The target was a bacterial GNAT family acetyltransferase.

Target sequence: MKIRPFQLPDQKSVVDLWIKCGLVVSHNNPILDIERKMMVNPEWFLVGEIDGDVIATCMAGFEGHRGWINYLAVRPDLQGHGFGKMIMERVEVMLKAVGCPKINLQIRSTNQIVISFYESLGYRQDPVVSMGKRLIPDNPCPDEQGGAPEPLASV

Starting nanobody, numbered sequentially along its chain: EVQLVESGGRLVRTGGSLRLSCAASGDTFSISIMGWFRQAPGKEREVVAEILSLSGSTWHADFVKGRFTISRDNAKNTVYLQMNSLKPEDTAVYYCAAQTYYNYRSGYDHWGQGTQVTVSS

All structures and binding effects described here were predicted by a model, and experiments might show otherwise.

## Mutant 1: Q to Y at position 99

In the binder's CDR3 loop, Q99 formed a hydrogen bond with target Q11 and lay against I31. Changing Q to Y at position 99 made the nanobody more likely to bind, by the model, and this mutant became the template, the best design so far and the base for further mutations.

Y99 lacked the hydrogen bond but rested against target Q11, K12 and I31. Elsewhere, binder I33 gained contact with target Q11, and binder L54 with target M39. The broad ring probably covered this helical surface more fully than glutamine had.

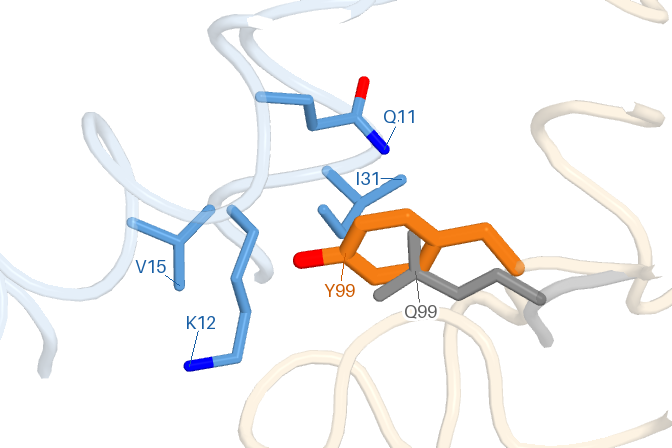
Q to Y at position 99, with the old side chain in gray, the new one in orange, and target Q11, K12, V15 and I31 in blue. The close-ups each come from a single predicted structure, whose polar contacts are dashed; a bond that most other predictions lack is treated as absent in the text.

## Mutant 2: Y to E at position 99

The mutation Y to E at position 99 put a carboxylate in place of the ring that met target Q11, K12 and I31. The model judged this mutant far less likely to bind, and Y99 stayed. No reliable pose emerged. Although glutamate might in principle have paired with target K12, losing the ring and placing a charge near the nonpolar I31 probably cost more.

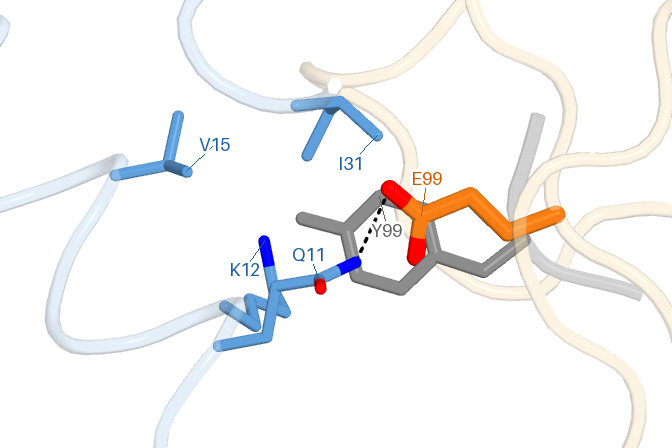
Y to E at position 99, beside target Q11, K12, V15 and I31.

## Mutant 3: Y to F at position 99

Changing Y to F at position 99 removed only the hydroxyl from the side chain lying against target Q11, K12 and I31. Binding became far less likely in the prediction, so the template kept tyrosine. The model could not place this mutant with confidence. A ring alone was apparently insufficient, but Y99 had shown no hydrogen bond to the target, and the contacts did not explain why its hydroxyl mattered.

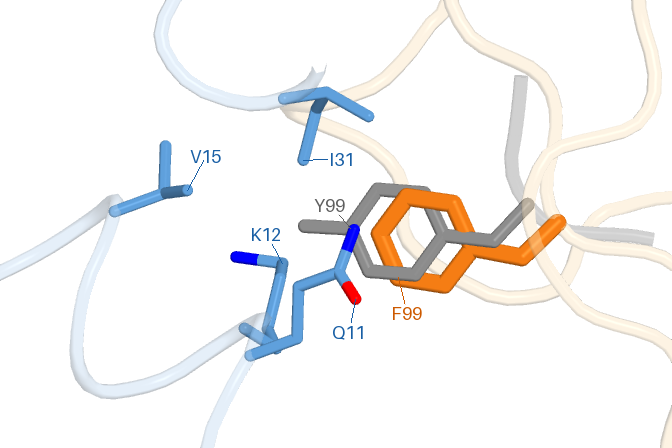
Y to F at position 99, with target Q11, K12, V15 and I31.

## Mutant 4: S to K at position 53

Binder S53, in CDR2, only grazed target E35 in the template. With S to K at position 53, the nanobody was about as likely to bind as before, by the model, and the mutation was not kept. K53 made no persistent contact with the target. A nearby opposite charge was evidently not enough for a salt bridge, perhaps because the lysine pointed toward solvent.

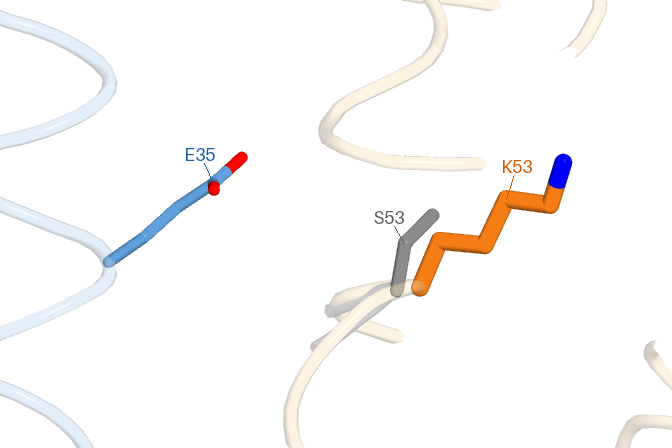
S to K at position 53, near target E35.

## Mutant 5: Y to N at position 104

Y104 of the binder's CDR3 spread across target V15, V24, N29, P30 and I31. The mutation Y to N at position 104 left the design far less likely to bind, according to the model, and was discarded. There was no dependable pose to inspect. A small polar amide was probably a poor substitute for an aromatic ring on this largely hydrophobic patch.

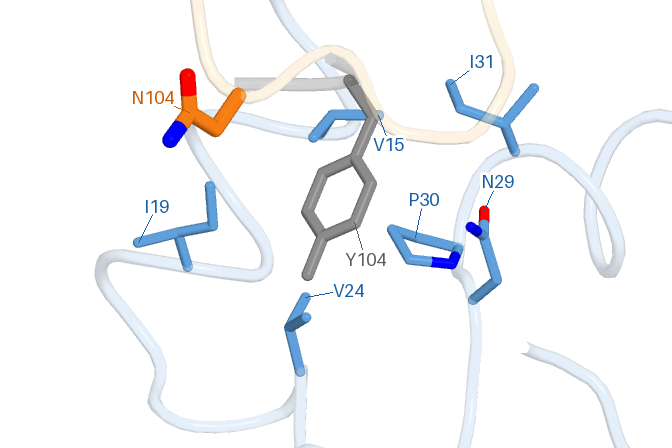
Y to N at position 104, laid onto the template's pose, with target V15, I19, V24, N29, P30 and I31.

## Mutant 6: L to R at position 54

In CDR2, binder L54 touched target E35 and M39 and made a backbone hydrogen bond to E35. The model found the nanobody more likely to bind after the change of L to R at position 54, and this mutant became the template.

R54 lay against target E35 and formed a salt bridge with it, while the backbone hydrogen bond and the contact with M39 were lost. Charge pairing was the likely source of the gain. The contrast with K53 suggested that a positive side chain helped only when its position and shape let it reach the acid.

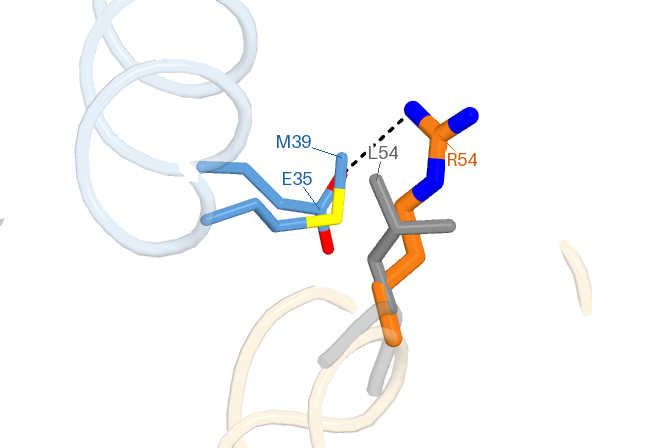
L to R at position 54, with target E35 and M39.

## Mutant 7: S to L at position 106

The mutation S to L at position 106 enlarged a CDR3 residue that had only brushed target K12. The predicted likelihood of binding hardly moved, and the template retained serine. L106 had the same marginal contact with target K12, so the added hydrophobic bulk apparently found little to cover.

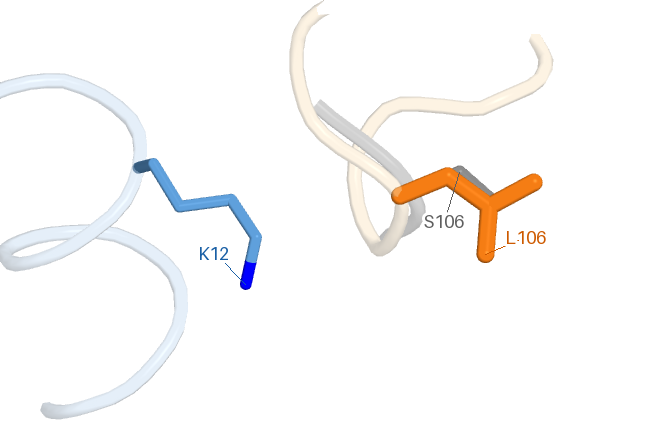
S to L at position 106, near target K12.

## Mutant 8: Y to Q at position 99

With R54 now in the template, Y to Q at position 99 restored the starting residue in place of the ring that contacted target Q11, K12 and I31. By the model, the reverted design was far less likely to bind, and Y99 was retained.

Q99 regained its hydrogen bond to target Q11 but did not reproduce the tyrosine's packing. Binder I33 also lost contact with target Q11, and binder R105 lost a backbone hydrogen bond to target K12. Tyrosine therefore seemed to help seat other binder residues, a role for which the recovered hydrogen bond did not compensate.

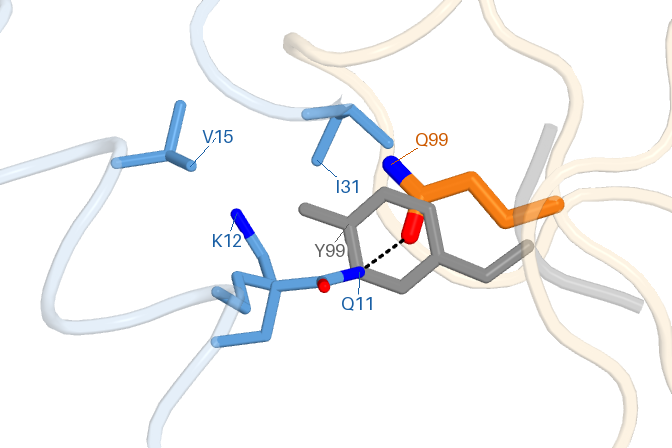
Y to Q at position 99, alongside target Q11, K12, V15 and I31.

## Mutant 9: S to I at position 57

Binder S57, in CDR2, made only glancing contact with target L8. Changing S to I at position 57 gave a mutant that the model rated more likely to bind, and it became the template, carrying Y99 and R54 with it. I57 settled against target M38. Its branched hydrocarbon side chain probably buried nonpolar methionine surface that serine had been too short and polar to cover.

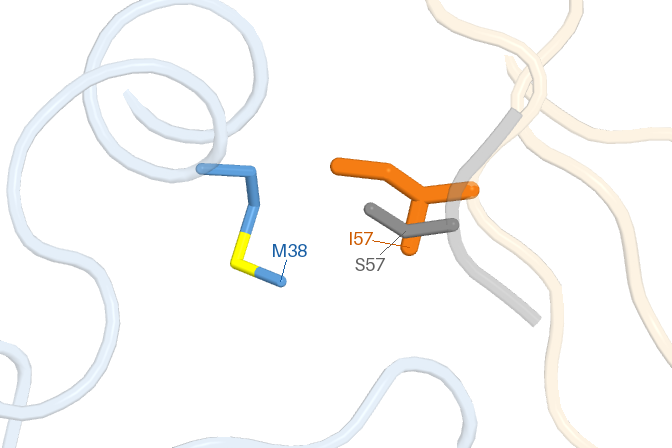
S to I at position 57, with target M38.

## Mutant 10: Y to R at position 104

In this template, binder Y104 contacted target V15, I19, V24, N29, P30 and I31. After the mutation Y to R at position 104, binding was predicted to be far less likely, and the template was left unchanged. The model gave no trustworthy arrangement of the complex. Together with the asparagine mutant, this suggested that the patch needed a flat, mostly nonpolar partner, which neither a short amide nor a long charged chain supplied.

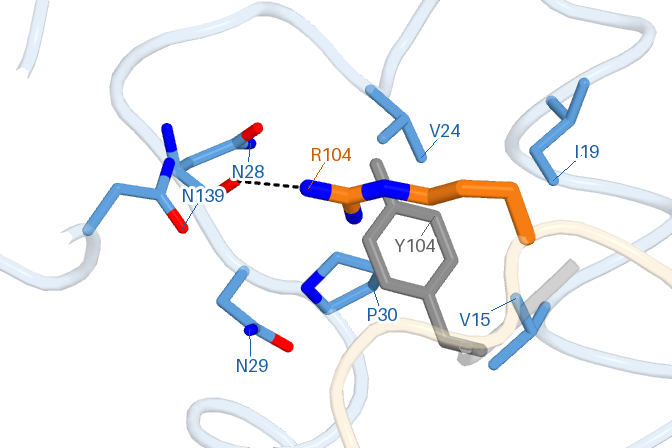
Y to R at position 104, among target residues including V15, I19, V24, N29 and P30.

## Mutant 11: S to G at position 106

The change of S to G at position 106 removed the side chain from a binder residue at the fringe of target K12. The mutant was neither more nor less likely to bind to any clear degree, by the model, and was not adopted. G106 still skimmed target K12, implying that the serine hydroxyl contributed little.

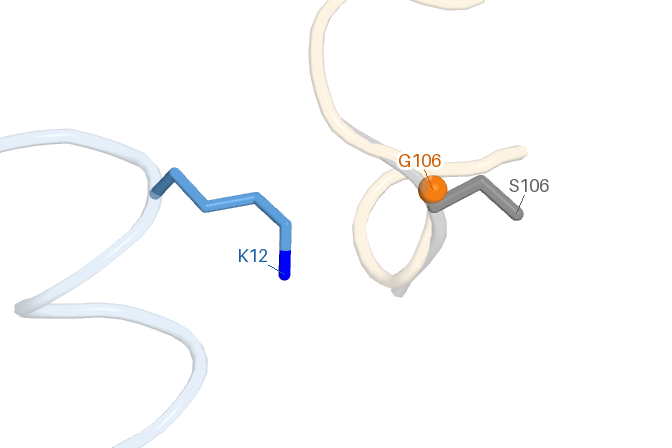
S to G at position 106, beside target K12.

## Mutant 12: S to Y at position 106

With S to Y at position 106, a large aromatic residue replaced the serine that lightly touched target K12. The model considered the result about equally likely to bind, so S106 remained. Y106 engaged target K12 no more closely. Since glycine, leucine and tyrosine all behaved like serine, this position probably faced mostly solvent.

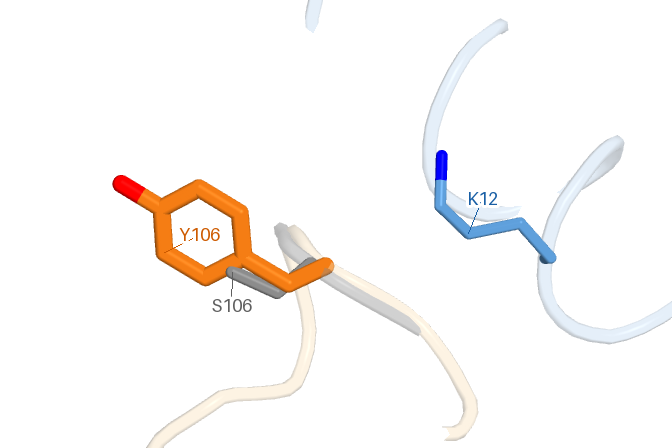
S to Y at position 106, with target K12.

## Mutant 13: I to L at position 33

I33, in the binder's CDR1, rested against target Q11 in the template. The mutation I to L at position 33 made binding more likely, by the model, and was carried into a new template. L33 kept the contact with target Q11 and also reached L8. Because the two side chains are isomers of similar hydrophobicity, the gain probably came from shape, with leucine's more distant branch point fitting the surface better.

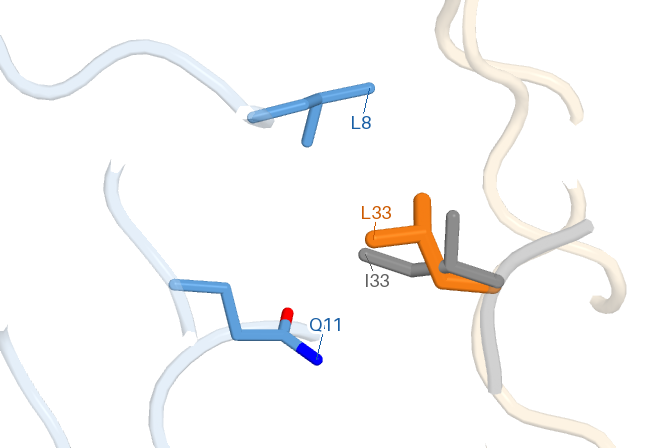
I to L at position 33, with target L8 and Q11.

## Mutant 14: L to D at position 52

Binder L52, in CDR2, lay against target L8 and M38. The design with L to D at position 52 was far less likely to bind in the model's estimate, and leucine was kept. No pose could be assigned reliably. Aspartate probably both removed hydrophobic contact and put a charge where shedding its water would be costly.

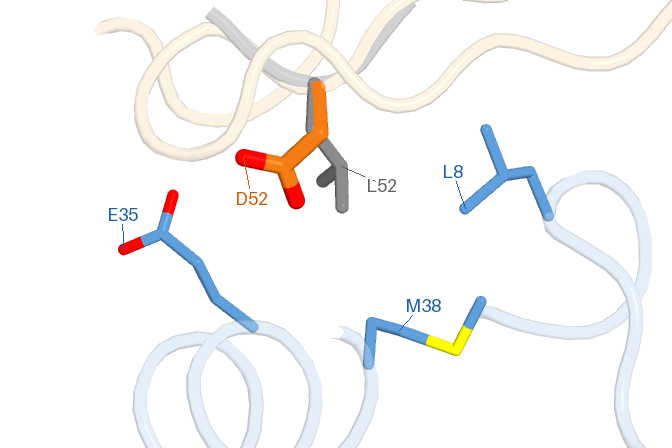
L to D at position 52, laid onto the template's pose, with target L8, E35 and M38.

## Mutant 15: S to A at position 32

In CDR1, binder S32 had faint contacts with target Q11, I31 and E35. Changing S to A at position 32 left the predicted likelihood of binding essentially level, and the template stood. A32 remained just within reach of target I31 and E35, though not Q11. Neither the hydroxyl nor that faint contact appeared to matter much.

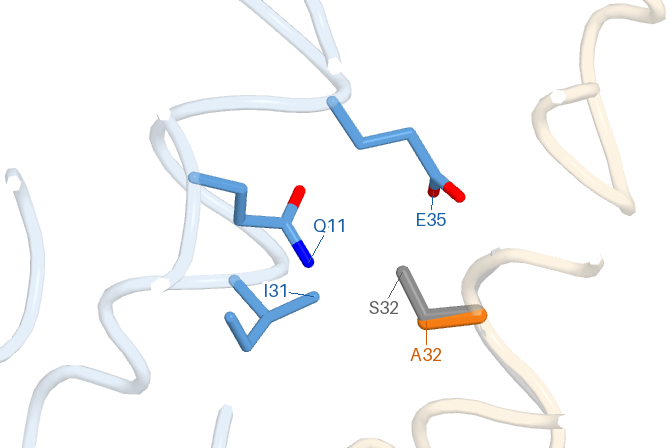
S to A at position 32, near target Q11, I31 and E35.

## Mutant 16: R to E at position 105

R105 of the binder's CDR3 made a backbone hydrogen bond to target K12 and leaned on I19. The mutation R to E at position 105 reversed its charge. By the model, this mutant was about as likely to bind as the template, which kept R105. E105 preserved both contacts, probably because they relied on the backbone and the side chain's hydrocarbon stem, features that arginine and glutamate share.

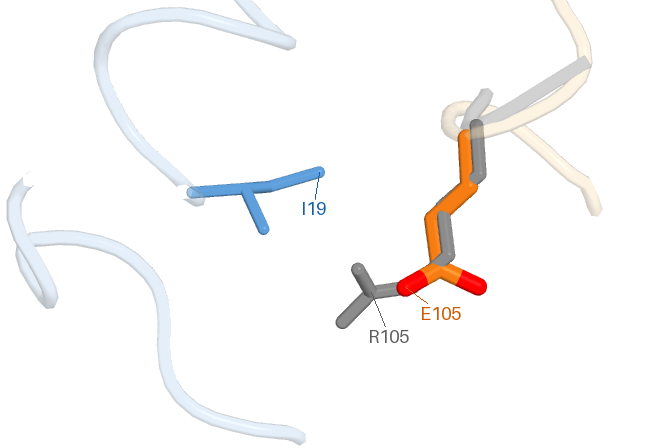
R to E at position 105, beside target I19.

## The final design and the target's preferences

The best design was mutant 13, which combined I to L at position 33, L to R at position 54, S to I at position 57 and Q to Y at position 99. By the model, it was far more likely to bind than the starting nanobody, and its interface was predicted with confidence.

Final sequence: EVQLVESGGRLVRTGGSLRLSCAASGDTFSISLMGWFRQAPGKEREVVAEILSRSGITWHADFVKGRFTISRDNAKNTVYLQMNSLKPEDTAVYYCAAYTYYNYRSGYDHWGQGTQVTVSS

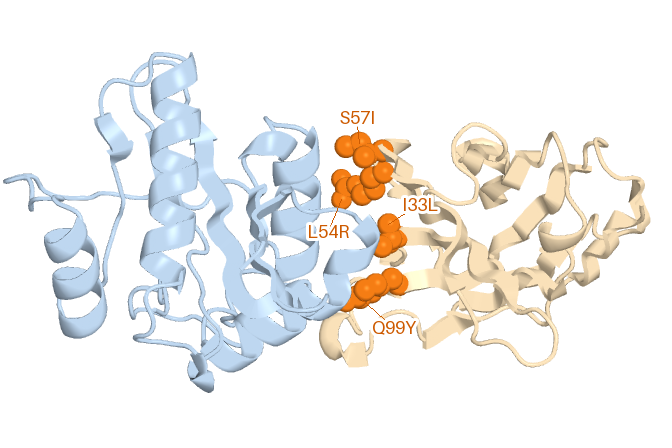
The whole final complex, with the target in pale blue, the binder in pale orange and the side chains that differ from the start as orange spheres.

The predictions favored tyrosines in CDR3 against this mostly helical site. Binder Y99 covered target Q11, K12 and I31, where even phenylalanine could not replace it, and binder Y104 covered target V15, V24, N29, P30 and I31. Binder Y101 lay against target I31, L32 and E35, with hydrogen bonds to N29 and E35, although no mutation tested its importance.

Around target L8 and M38, the predictions favored aliphatic side chains, namely binder L33, L52 and I57. Binder E50 and W59 added contacts around target L8 and P9, and binder S55 met target M39, all untested. Arginine was preferred to leucine at position 54, next to target E35, although the final model showed that pair in contact without the earlier salt bridge.

The changes to avoid, by the model, were replacing Y99 or Y104 and putting an acid at position 52. The mutations tried at binder positions 32, 53, 105 and 106 made little predicted difference, which suggested that changes in size or charge offered little unless they produced a new contact with the target.